# Designing an antibody Fv against a tail assembly chaperone

The target is a tail assembly chaperone from Caudoviricetes.

Target sequence: MKNLVGKRVEKSVDFVGDQVVIRKLSVSEVMEVQKLVAEHGGVKEGDDPSNPMALVRGVIRLGVNGADELTDEDFDTFPIDELNTLVSAVLAFSGIGEEAAKEAEGN

Starting heavy (HC) and light (LC) chains, each numbered sequentially: VH: QVQLKESGPGLVAPSQSLSITCTVSGFSLTDYPVNWVRQPPGKGLEWLGMIRGSGTTNYNSALKSRLSISKDNSKSQVFLKMNSLHTDDTARYYCAREYGWVISYWGQGTTLTVSS VL: DIQMTQSPASLSASVGETVTITCRASGNIVGLLAWYQQKQGKSPQLLVYYAKKLEDGVPSRFSGSGSGTQYSLKINSLQPEDFGSYYCQHDINLIATFGGGTKLEIK

All structures and effects on binding are computer predictions, not measurements.

## Candidate 1

HC S54T, HC Y99F and LC E55T leave the design about as likely to bind, by the model. HC T54 keeps a hydrogen bond to target D81, HC F99 adds target P49 to its neighbours, and LC T55 meets target D47. These gains bring no clear benefit, so the starting design remains the current lead.

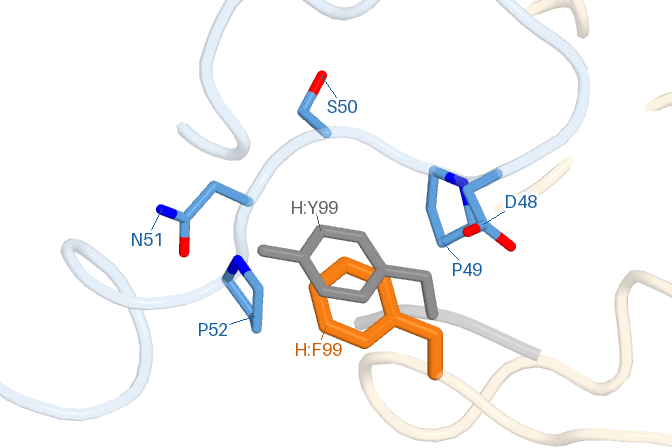
HC Y99F near target D48, P49 and P52, with the old side chain gray, the new one orange and the target blue. Dashes in these pictures mark polar contacts in a single prediction; a bond that most other predictions lack is treated as absent in the text.

## Candidate 2

With HC G100F and LC I92V, the model finds binding more likely. Glycine in CDR-H3 only grazed target P52, whereas phenylalanine lies against P52, M53, V56, I80 and N84. LC V92 settles against target L91 and I96. Covering a largely hydrophobic patch with a ring plausibly helps, though neither mutation is tested alone. Both enter the current lead.

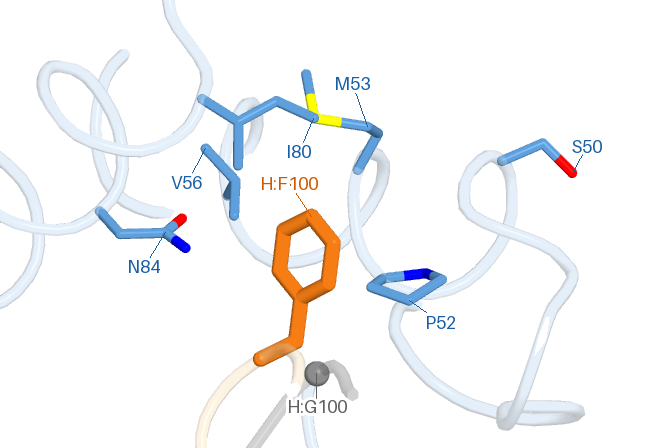
HC G100F beside target P52, M53, V56, I80 and N84.

## Candidate 3

HC T57L, LC V30M and LC K53S make predicted binding less likely. LC M30 keeps valine's contacts and adds target V30, while HC 57 stays off the interface. LC S53 loses lysine's hydrogen bond to the target A38 backbone, perhaps because serine is too short. The current lead stands.

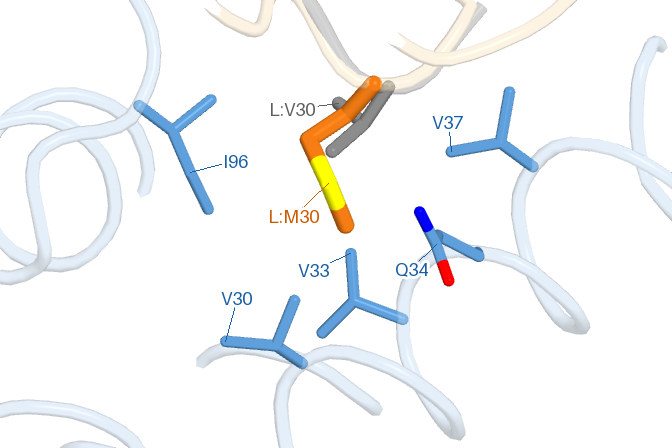
LC V30M among target V30, V33, Q34, V37 and I96.

## Candidate 4

The combination HC W101I, LC G31Y and LC L32F is far less likely to bind, by the model. Previously, HC W101 covered target V56, N84 and V87, and LC L32 met target V37. The variant cannot be placed reliably, so contacts cannot explain the drop, and it is discarded.

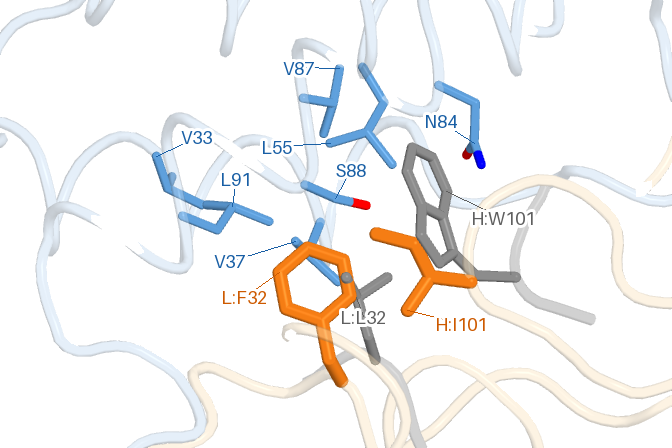
HC W101I and LC L32F with target V37, N84 and V87.

## Candidate 5

HC Y32D, HC W101F and LC V92I raise the modelled likelihood of binding. HC F101 retains target N84 and V87 but releases V56. LC 92, isoleucine again, keeps target L91 and loses I96, while HC 32 has no lasting contact either way. The contacts do not explain the gain, but the smaller ring appears tolerated. This becomes the current lead.

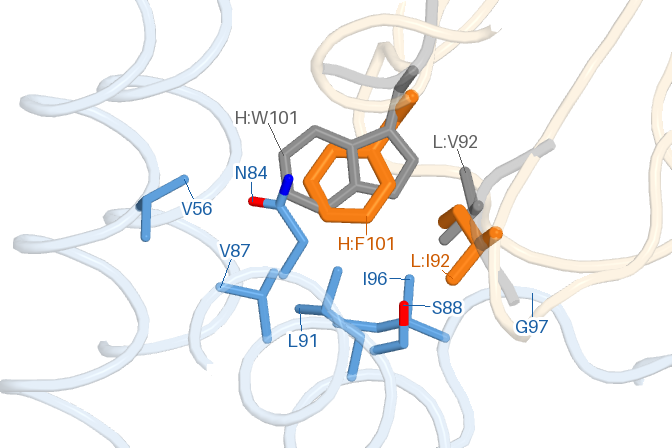
HC W101F and LC V92I near target N84, V87, L91 and I96.

## Candidate 6

After LC L32Y and LC E55R, the design is less likely to bind in the model. LC Y32 extends beyond target V37 to L55 and L91, and LC R55 gains a salt bridge with target D47. The added contacts leave the decline unexplained, and neither mutation is kept.

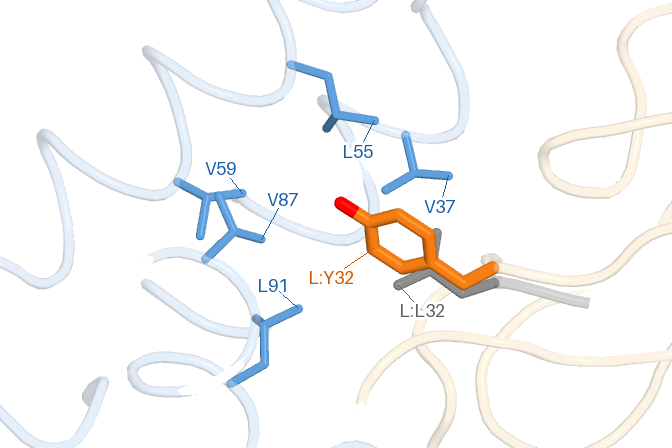
LC L32Y facing target V37, L55 and L91.

## Candidate 7

HC G53R, HC V102Y and LC L32I make binding much less likely, by the model. HC R53 trades a backbone hydrogen bond to target D81 for a salt bridge, and LC I32 still meets target V37. HC Y102 only skims target V43, where valine sat firmly, and HC F100 loses target N84. A disturbed CDR-H3 may contribute. The current lead is unchanged.

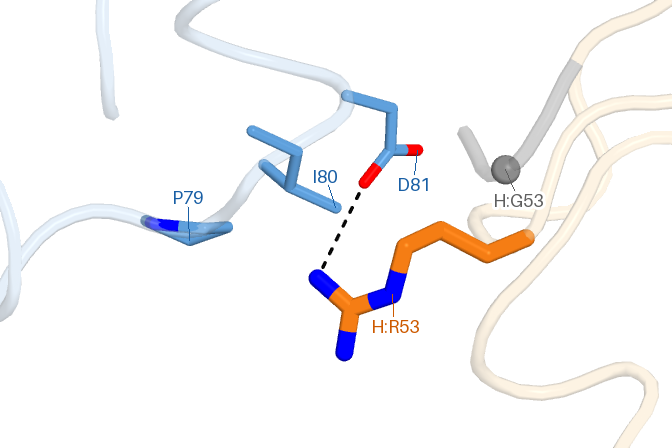
HC G53R beside target P79, I80 and D81.

## Candidate 8

With HC F101L and LC L32N, predicted binding becomes far less likely. No dependable complex emerges to show what replaces their contacts with target N84, V87 and V37. As in candidate 4, HC 101 loses its ring while LC 32 loses leucine, so either could be responsible. Both are dropped.

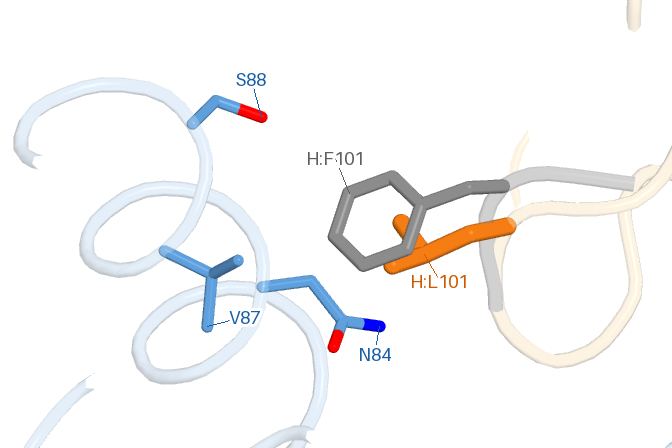
HC F101L, laid onto the earlier design's pose, near target N84, V87 and S88.

## Candidate 9

The model rates HC R52Q, LC G27K and LC H90L as less likely to bind. HC Q52 preserves a hydrogen bond to target T85 but loses arginine's packing there. LC K27 only brushes the target, and LC L90 loses a faint contact with target G97. Loss of the HC G53 bond to target D81 and the HC F100 contact with N84 may also matter. The current lead holds.

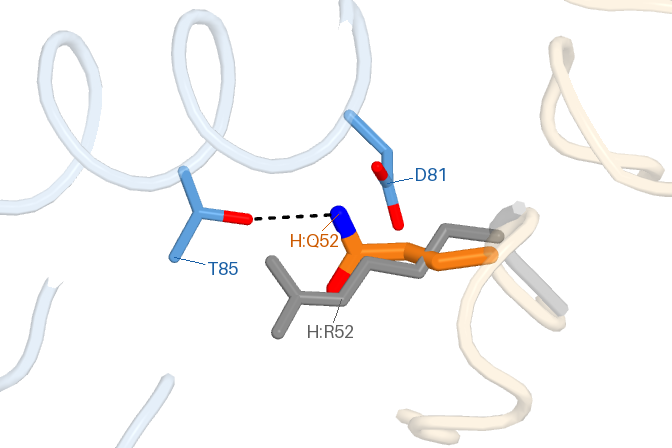
HC R52Q near target D81 and T85.

## Candidate 10

LC D91N, LC I92M and LC N93G yield a design more likely to bind, by the model. Where isoleucine met target L91, LC M92 spans L91, A92, I96 and G97, and its backbone hydrogen-bonds to S88. LC G93 gives up a hydrogen bond to target E98, and LC 91 remains off the interface. Flexible methionine beside glycine may let CDR-L3 fit this nonpolar surface better. All three join the current lead.

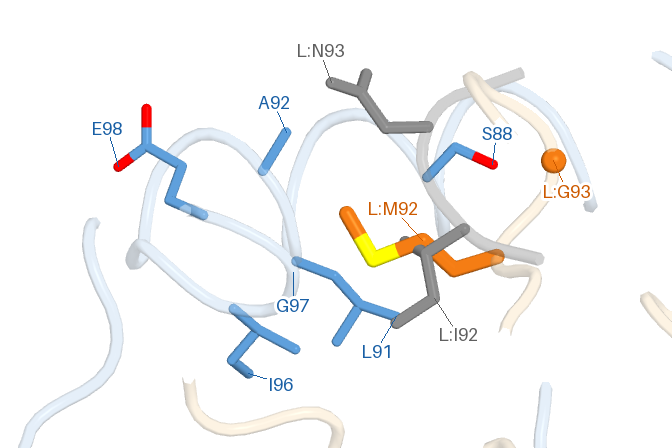
LC I92M and LC N93G with target S88, L91, A92, I96 and G97.

## Candidate 11

LC V30I, LC Y50W and LC L94Y lower the predicted chance of binding. LC I30 exchanges target V33 for L91, LC W50 exchanges target G41 for P52, and LC Y94 leaves target S88. The larger side chains seem to shift contacts rather than extend them. None is retained.

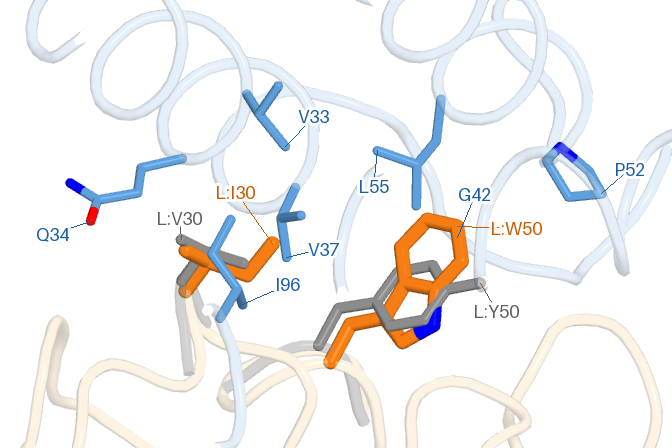
LC Y50W and LC V30I near target Q34, V37, P52, L55 and I96.

## Candidate 12

A design carrying HC G53N, HC Y99F and LC V30I is less likely to bind, the model indicates. HC N53 lies closer against target D81 than glycine did, and HC 99 stays clear of the target. LC I30 again loses target V33, and HC D31 loses target I80, either of which may cost. The current lead stays.

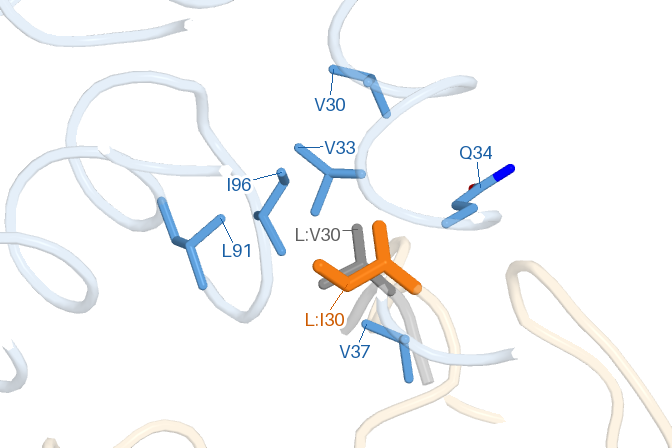
LC V30I among target V33, Q34, L91 and I96.

## Candidate 13

Binding is modelled as less likely with HC G53F, HC Y99D and LC Y50N. HC F53 rests against target D81, while HC D99 finds no partner. LC N50 keeps target V37 but loses G41 and L55, suggesting it is too short to replace tyrosine. LC K53 also loses its bond to target A38. The set is dropped.

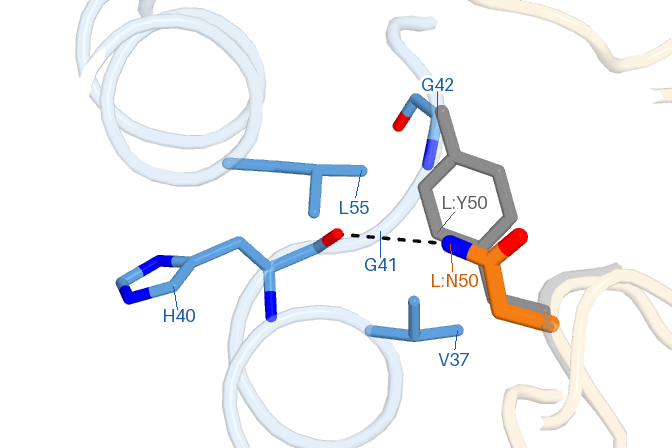
LC Y50N near target V37, G41 and L55.

## Candidate 14

LC Y50R and LC K52R leave the predicted likelihood of binding essentially unchanged. LC R50 keeps target V37 and G41, and its new hydrogen bond to the G41 backbone may offset losing L55. LC R52 merely grazes target A38. The current lead is retained.

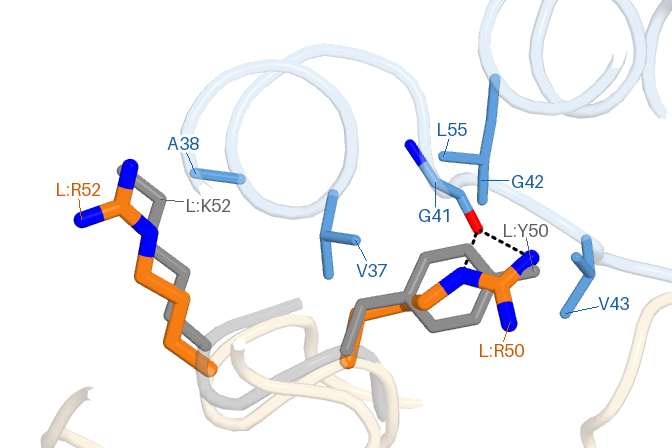
LC Y50R and LC K52R near target V37, A38, G41 and L55.

## Candidate 15

With HC G53Y, LC H90K and LC L94M, the design is less likely to bind, by the model. HC Y53 gains a hydrogen bond to target E82, LC K90 a salt bridge with target E98, and LC M94 contacts with target A92 and E103. Losing the HC D31 contact with target I80 and the HC S54 bond to D81 may outweigh these. Nothing carries forward.

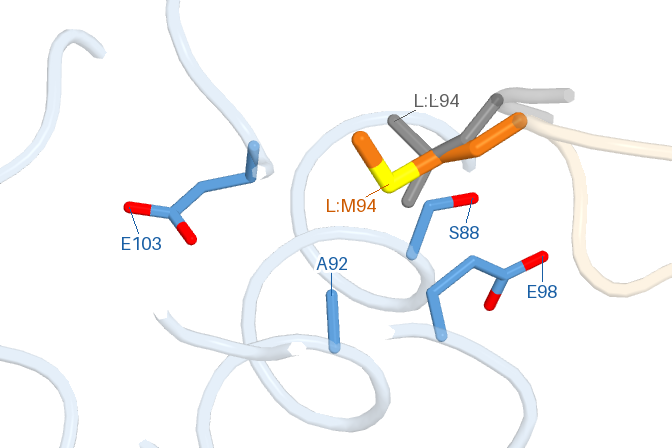
LC L94M beside target S88, A92 and E103.

## Candidate 16

LC L54V and LC G93R reduce the modelled chance of binding. LC V54 hardly reaches target K44. Unlike glycine, LC R93 forms a salt bridge with target D81 and a hydrogen bond to T85, but LC L94 loses target S88, so arginine may displace the loop. The current lead remains.

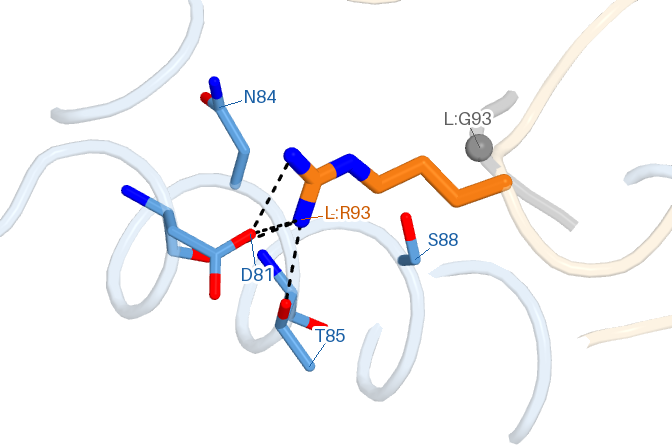
LC G93R with target D81, N84, T85 and S88.

## Candidate 17

The model judges HC G53L, LC Y49F and LC L54Y less likely to bind. Lacking a hydroxyl, framework residue LC F49 loses the hydrogen bond to the target V43 backbone, along with the G41 contact. HC L53 meets target D81 as HC D31 loses I80, and LC Y54 stays off the target. These losses may explain the result, and the mutations are dropped.

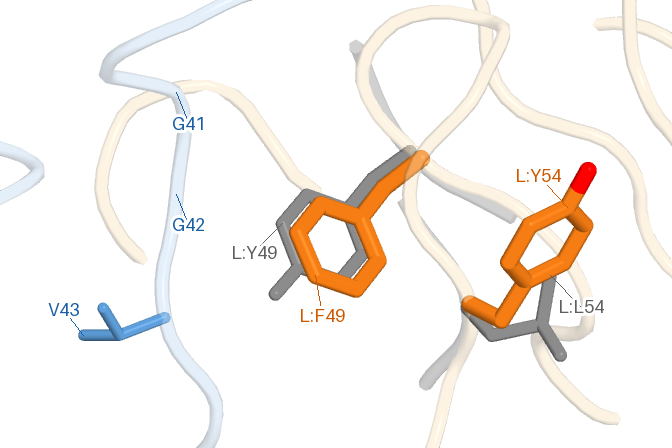
LC Y49F and LC L54Y near target G41, G42 and V43.

## What the predictions favor

Candidate 10 is the best overall, with a confidently modelled interface, and is predicted to be far more likely to bind than the start. It carries HC Y32D, G100F and W101F, and LC D91N, I92M and N93G.

Final sequences: VH: QVQLKESGPGLVAPSQSLSITCTVSGFSLTDDPVNWVRQPPGKGLEWLGMIRGSGTTNYNSALKSRLSISKDNSKSQVFLKMNSLHTDDTARYYCAREYFFVISYWGQGTTLTVSS VL: DIQMTQSPASLSASVGETVTITCRASGNIVGLLAWYQQKQGKSPQLLVYYAKKLEDGVPSRFSGSGSGTQYSLKINSLQPEDFGSYYCQHNMGLIATFGGGTKLEIK

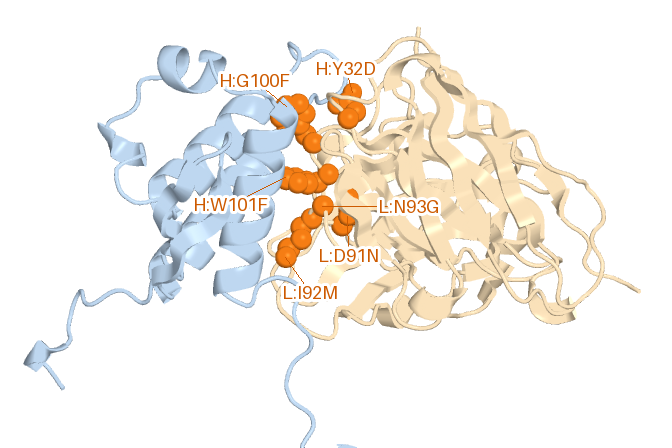
The final complex, with the target pale blue, the binder pale orange and the side chains that differ from the start as orange spheres.

The predictions favor hydrophobic coverage of the target's helices: phenylalanine at HC 100 over P52, M53, V56 and I80, an aromatic ring at HC 101 over N84 and V87, and methionine at LC 92, beside G93, over L91, A92 and I96. Aliphatic LC V30, L32 and L94 cover target V33, V37 and S88, respectively. LC 50 accepts tyrosine or arginine beside target V37 and G41.

Hydrogen bonds secure the edges, from LC Y49, K53, N28 and S26 to the backbone of target V43, A38, G97 and A100, respectively, and from HC S54 to target D81.

The model argues against replacing HC G53, LC V30 or LC L32, or removing the ring at HC 101, although these changes always came with other mutations. Extra salt bridges to target D47, D81 or E98 are no shortcut, since candidates whose new side chains formed them were all predicted less likely to bind.